# Mutating a minibinder against a bacterial putative nickel-responsive regulator

The surface this binder covered was mostly a face of beta sheet, along with the exposed edge of one strand. It belongs to a putative nickel-responsive regulator from bacteria, and the sequence used may be a single domain of it. All structures and binding effects described here are computational predictions, not measurements.

Target: MDEVQRFGISMPKKLLEAFDGLIAQQGYDNRSEAIRDMVRDCLLQRQWELPDGEVVGTLTIVYDHHTRGIEARLVDIQHDYGGQIRCTTHVHLDYDNCIEVMVVQGQGDEVRRLADTIISLRGVKHGQLTCTGVVALIGQQSEHTHHHDHDHTHHD

Starting binder, 85 residues: MILVFKLIFFRNDREYTVTTRVNIPDRDRDRDRDRDRELALFGLLAFFRVFGLDFGNLDLDELIDKLRSDPRFDPVRIYVSIEDR

Predicted complex (target, then binder):
Amino acid sequence: MDEVQRFGISMPKKLLEAFDGLIAQQGYDNRSEAIRDMVRDCLLQRQWELPDGEVVGTLTIVYDHHTRGIEARLVDIQHDYGGQIRCTTHVHLDYDNCIEVMVVQGQGDEVRRLADTIISLRGVKHGQLTCTGVVALIGQQSEHTHHHDHDHTHHD
Amino acid sequence: MILVFKLIFFRNDREYTVTTRVNIPDRDRDRDRDRDRELALFGLLAFFRVFGLDFGNLDLDELIDKLRSDPRFDPVRIYVSIEDR
Repeated sequence: MDEVQRFGISMPKKLLEAFDGLIAQQGYDNRSEAIRDMVRDCLLQRQWELPDGEVVGTLTIVYDHHTRGIEARLVDIQHDYGGQIRCTTHVHLDYDNCIEVMVVQGQGDEVRRLADTIISLRGVKHGQLTCTGVVALIGQQSEHTHHHDHDHTHHD
Repeated sequence: MILVFKLIFFRNDREYTVTTRVNIPDRDRDRDRDRDRELALFGLLAFFRVFGLDFGNLDLDELIDKLRSDPRFDPVRIYVSIEDR
């Protein structure tokens, strides 16, 4: 058993009240249990770990439209990863900037590699990948799983 | 085949053109129509969150209706086309 260390947190009162309400709704008995789970989830996400199997998510980028070759590079990447980019939404935000939201679908490691490739392009100012889990178009069932296993959630 | 939705609206006296392209496999496009609409909706909702707008749980038709009824986006024009690419 690892040694437990104590620390304190200060929060605005209304934020703390909202937090207590949320974690009670989620079935936690105390703040420490909820915070530990949130920290574990955060650390797992920083390890770029996605669920096993097929995932769906959105990759949002903001890029400089005038960066030489960026649009050609995006087209080349779509060719290389074409089966994984299901839908794109594009907007010219202003003279310099475009937003592109890409709905991505594929195996978790493939989606991670695609996101890393796009976010690292010269001219991409911001990028965020948000995964929504397994594709739910074919009936997702409620199942009990251990909460500790790589972002699996136990759902009543 | 690529289904193209083009949404043109105004916000803060500026015109925005939002283009959504959905990649539809040729062999099963009629059977997959609901899935394609859900993918387009998912992308549009994620895009509007960039503007700080959360429309909640809507289908695509409900989203379009809400945009058309909201004076912040007036006028709203919507075009649907198909590209072979």

Initially, binder strand 2 paired its backbone with target R86, T88 and H90, while helix 1 laid L39, F42 and F47 on the sheet. Each trial was built on, and compared with, the best design so far: the current lead.

## Trial 1: M to G at position 1

This variant came out ahead in predicted affinity and became the current lead. Neither residue, at the start of strand 1, held a target contact. Binder L39 newly met target I138, but any link to the mutation was unclear.

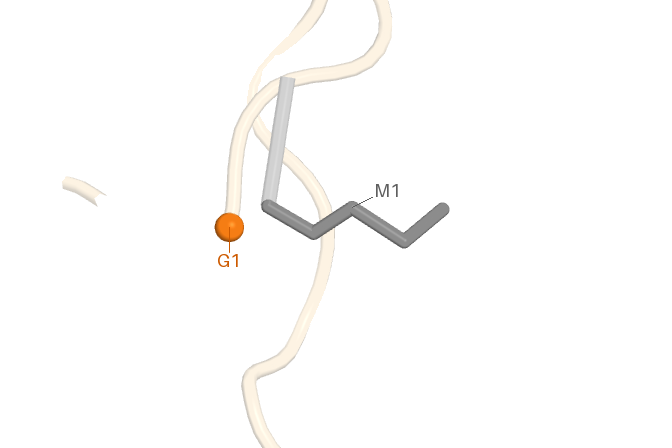
M to G at position 1, with no target residue nearby; close-ups show old side chains in gray, new ones in orange and target residues in blue. Dashes in these pictures mark polar contacts in a single prediction; some don't hold up in repeat predictions, and the text doesn't count them.

## Trial 2: R to Q at position 14, R to A at position 35

Together these weakened predicted affinity and were dropped. On strand 2, Q14 preserved the hydrogen bond to target L93's backbone but lost contact with target D94. On helix 1, A35 removed a like charge near target R86, yet gave up contact with target Q140. Either loss could have mattered.

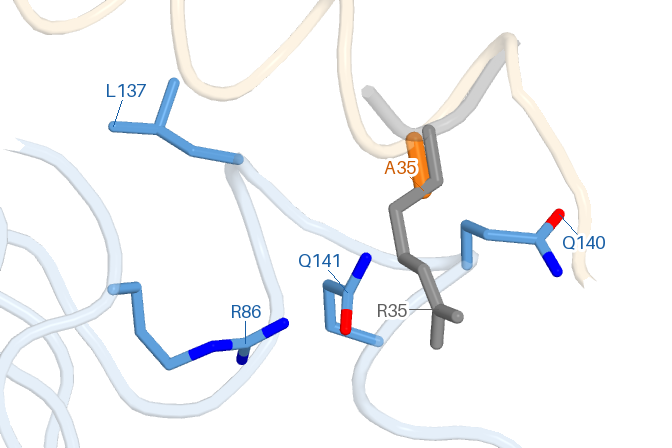
R to A at position 35, near target R86 and Q140.

## Trial 3: L to A at position 41

Computed binding was essentially unaltered, so L41 stayed. This helix 1 position had no lasting target contact with either side chain.

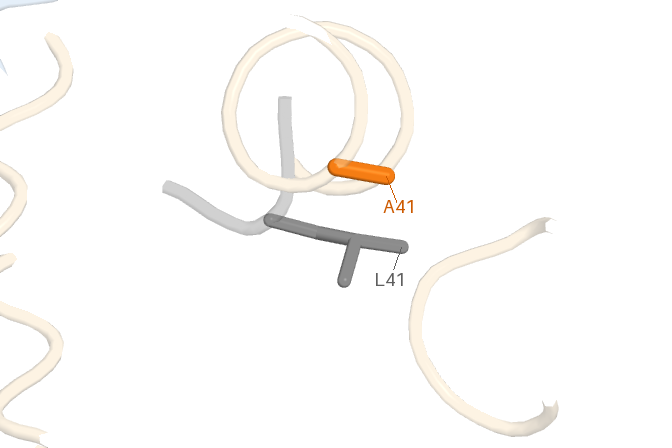
L to A at position 41, with no target residue close enough to draw.

## Trial 4: V to Y at position 50

This variant was a stronger predicted binder and became the current lead. From helix 1, valine had reached only target T60, whereas tyrosine also lay against V62 and I99. Covering those hydrophobic side chains with a ring probably outweighed the lost contact between binder F47 and target T89.

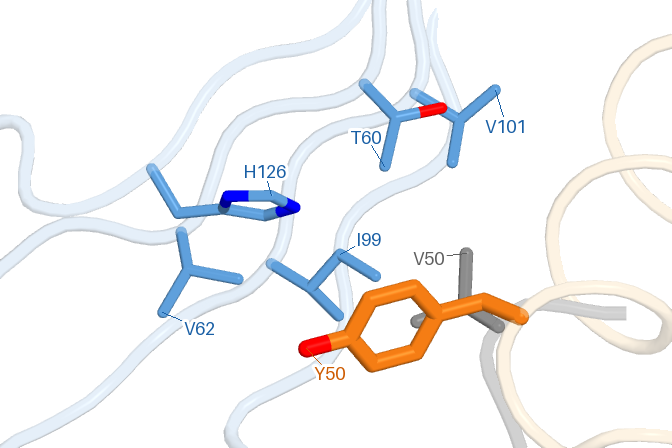
V to Y at position 50, among target T60, V62 and I99.

## Trial 5: Y to I at position 50

Predicted affinity fell behind the current lead, and Y50 stayed. Like valine, isoleucine reached only target T60. Binder F42 also lost target G57, and binder F47 lost target I99. Greasiness alone seemed insufficient without the ring's reach.

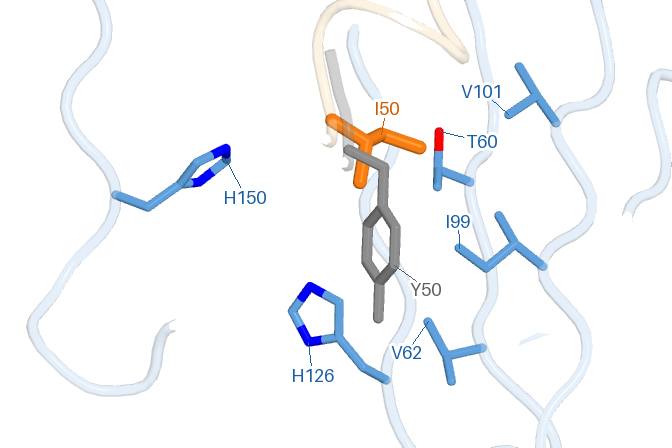
Y to I at position 50, among target T60, V62 and I99.

## Trial 6: N to E at position 23, R to N at position 85

The pair left predicted affinity about as it was and was not kept. E23 maintained strand 2's backbone pairing with target R86 but lost the hydrogen bond to target I85's backbone. In the binder's tail, N85 gave up a faint contact with target H79. An acid beside target R86 brought no evident net benefit.

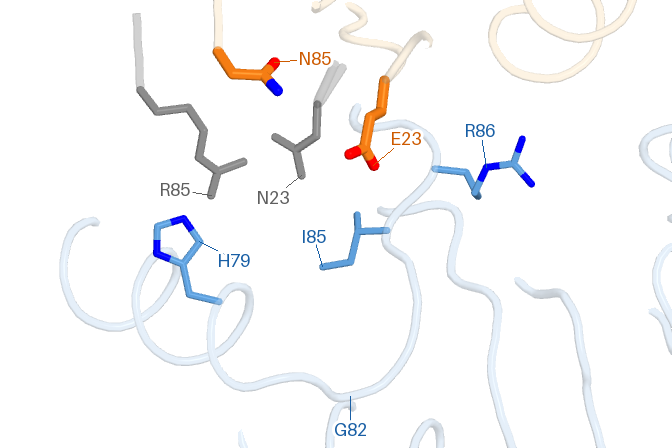
N to E at position 23 and R to N at position 85, with target H79, I85 and R86.

## Trial 7: R to T at position 85

Computed binding barely moved, so R85 remained. The glancing contact with target H79 disappeared again, as did one between binder F51 and target L93. Neither seemed essential.

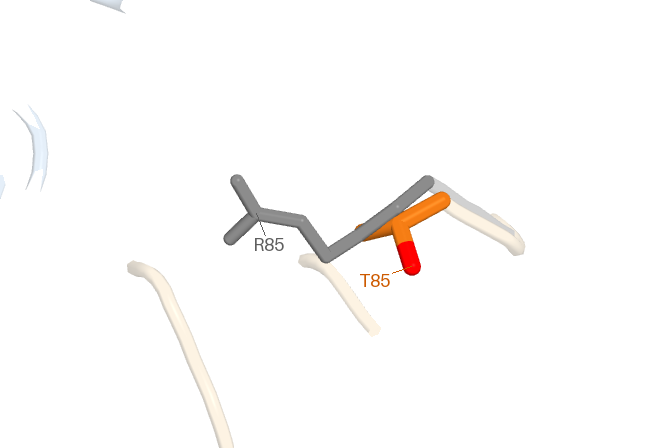
R to T at position 85, with the old binder overlaid on the new pose and no target residue nearby.

## Trial 8: T to Q at position 19

This variant was a weaker predicted binder and was discarded. Both residues paired with target H90 through the backbone, so the contacts did not explain the drop.

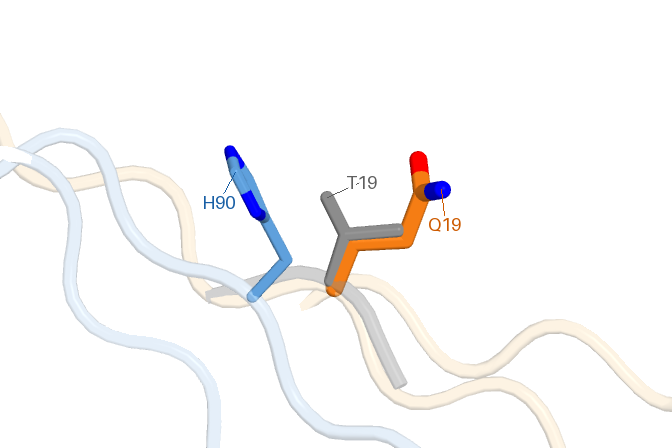
T to Q at position 19, beside target H90.

## Trial 9: R to E at position 35

Predicted affinity came out behind, and R35 stayed. Arginine had only brushed target R86, and glutamate settled against target G139 instead. Reversing the charge might have been expected to attract R86, but no salt bridge appeared.

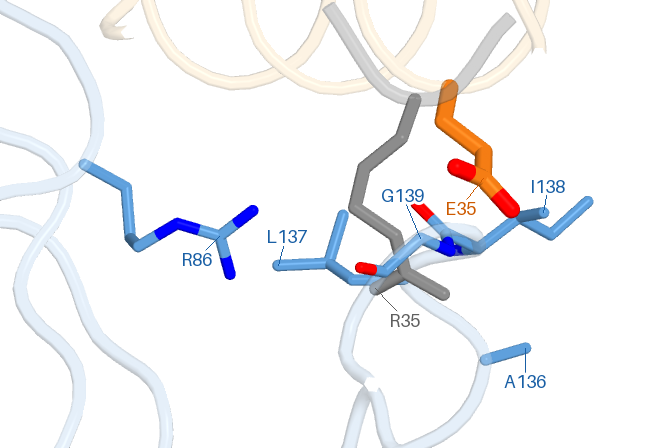
R to E at position 35, near target R86 and G139.

## Trial 10: R to E at position 14, E to I at position 38

These mutations sharply weakened predicted affinity and were dropped. Binder R14 had grazed target L93, and E38 on helix 1 had grazed target I138 and G139. Neither replacement held a contact. Such light contacts hardly explained so large a loss, and the two mutations could not be separated.

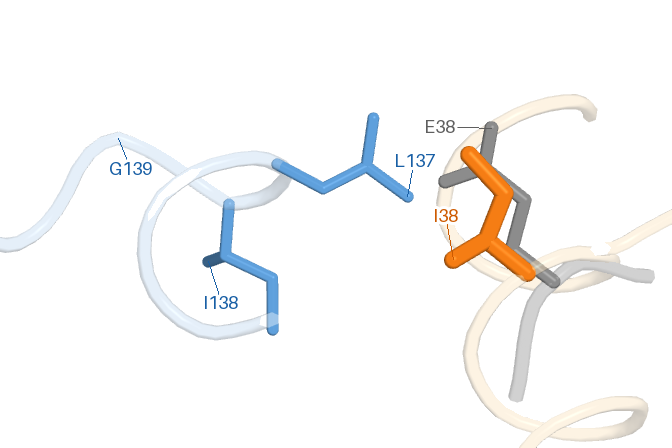
E to I at position 38, near target I138 and G139.

## Trial 11: T to I at position 19, G to S at position 43

Computed binding was tighter, and both mutations entered the current lead. I19 kept the backbone pairing with target H90, and its branched side chain is well suited to strands. On helix 1, glycine had sat loosely by target T89, V101 and V103, whereas serine hydrogen-bonded to T89. A small hydroxyl plausibly suited that polar spot, but neither mutation was tested alone.

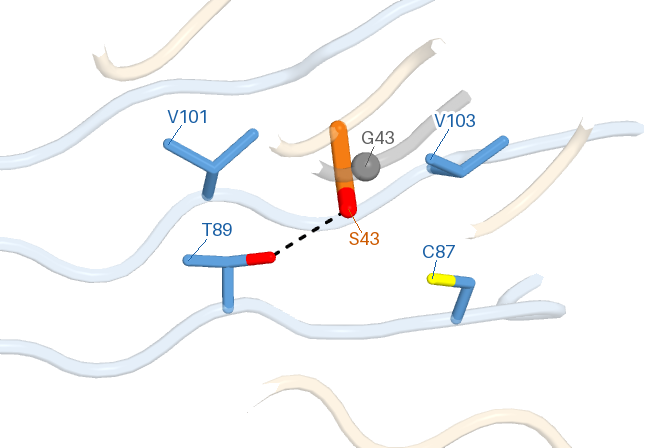
G to S at position 43, with target T89, V101 and V103.

## Trial 12: I to H at position 19

This variant was about level with the current lead in predicted binding, so I19 stayed. Backbone pairing with target H90 persisted. Since histidine did as well, neither branching nor a hydrophobic side chain appeared necessary here.

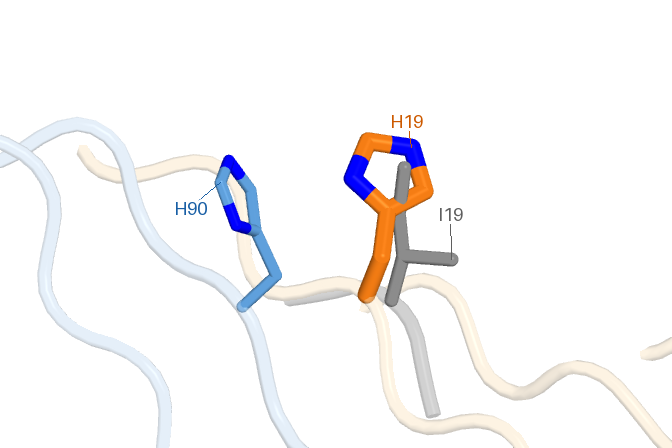
I to H at position 19, beside target H90.

## Trial 13: R to E at position 77

Predicted affinity came out even, and R77 was retained. This strand 3 position held no target contact before or after, probably explaining why it tolerated a charge reversal.

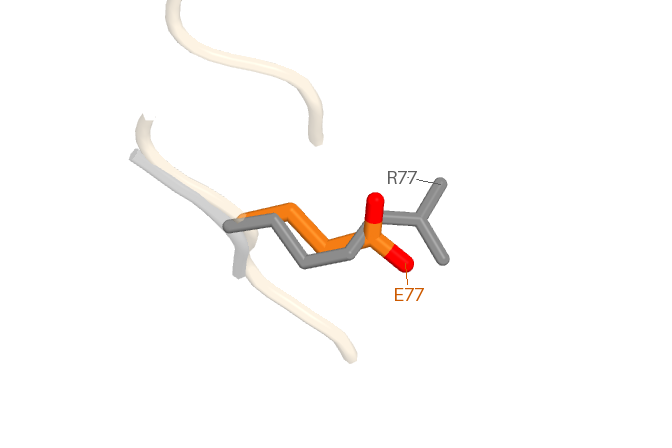
R to E at position 77, with no target residue in range.

## Trial 14: R to H at position 11

The mutation left predicted affinity much the same and was not adopted. Neither residue engaged the target from this spot on strand 1.

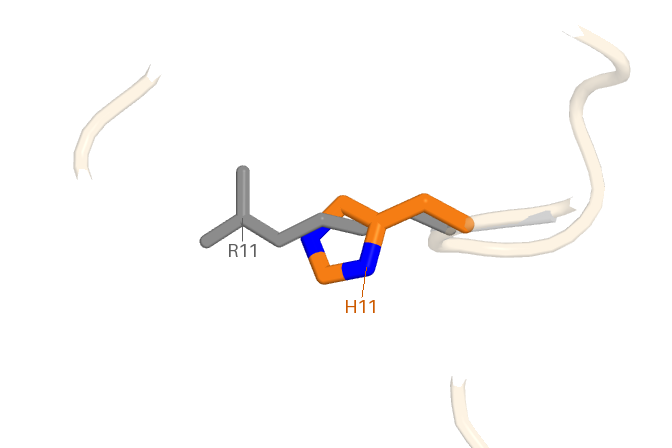
R to H at position 11, with no target residue nearby.

## Trial 15: A to R at position 40

Computed binding was far weaker, and A40 stayed. Alanine on helix 1 had lightly touched target C87. With arginine, the binder could not be placed reliably, so its contacts were uncertain. A long, charged side chain may simply not have fitted between helix and sheet.

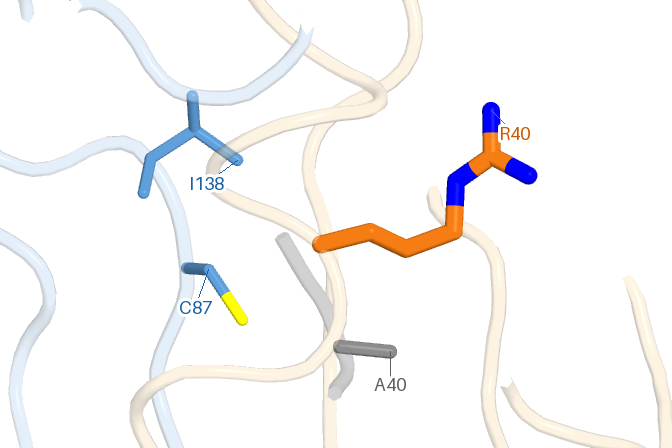
A to R at position 40, overlaid on the earlier design's pose, with target C87 and I138.

## Trial 16: F to H at position 47

This variant was a much weaker predicted binder and was discarded. Phenylalanine on helix 1 had rested on target V91 and I99, while histidine sat against T89 and V91. Binder F51 picked up target I99 and binder F42 reached target L137, without making up the loss. The smaller, polar ring was probably a poor match for this hydrophobic patch.

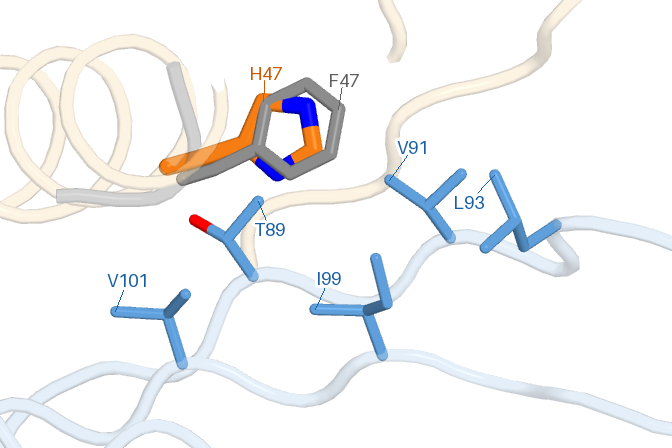
F to H at position 47, among target T89, V91 and I99.

## Trial 17: R to K at position 21, L to A at position 44

Predicted affinity came out behind, and neither mutation was kept. K21 retained strand 2's pairing with target T88, and A44 on helix 1 skimmed target T89 as leucine had. Elsewhere, binder T20 and L39 gained contacts with target T89 and V103 respectively, binder F42 lost target G57, and binder R35 no longer sat near target R86. These mixed shifts offered no clear cause.

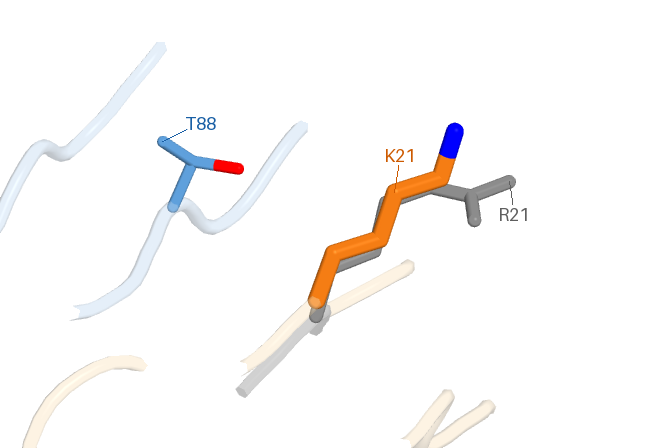
R to K at position 21, beside target T88.

## What this target wants from a binder

The best design overall came from trial 11 and carried G1, I19, S43 and Y50. Its predicted binding was far better than the starting binder's, and its interface was modelled with confidence.

Final binder: GILVFKLIFFRNDREYTVITRVNIPDRDRDRDRDRDRELALFSLLAFFRYFGLDFGNLDLDELIDKLRSDPRFDPVRIYVSIEDR

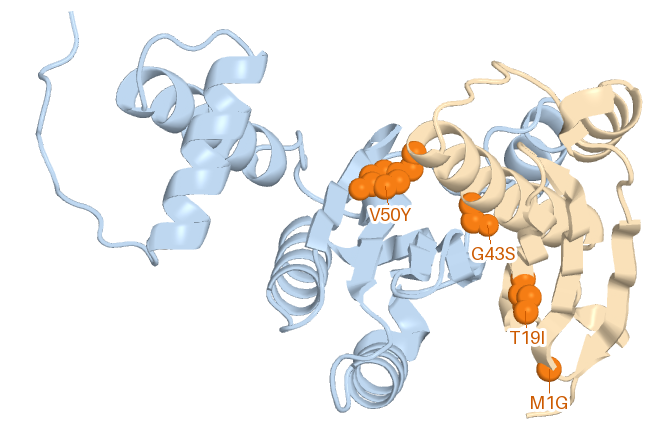
The final complex, with the target pale blue, the binder pale orange and side chains that differ from the start as orange spheres.

The predictions favor a strand that extends the target's sheet, with binder positions 19, 21 and 23 pairing with target H90, T88 and R86. Position 19 accepted isoleucine or histidine equally, though glutamine did worse than threonine. Alongside, binder V18 and V22 covered target V91 and C87, and binder T20 hydrogen-bonded to target T89.

On the helix, the predictions favor large rings over the hydrophobic patch: phenylalanine at 47 for target V91 and I99, and tyrosine at 50 for target T60, V62 and I99. Binder L39, F42, A46 and F51 completed the nonpolar face, though they were never varied. Nearer the paired strand, small residues appeared to fit: alanine at 40 by target C87, and serine at 43 bonding to target T89, although serine's own contribution was not isolated.

The predictions argue against arginine at 40, histidine at 47 and short branched residues at 50. Replacing binder R35 did not help despite its like charge near target R86, and both paired mutations involving binder R14 lost ground. The substitutions tried at binder positions 11, 41, 77 and 85 made little predicted difference.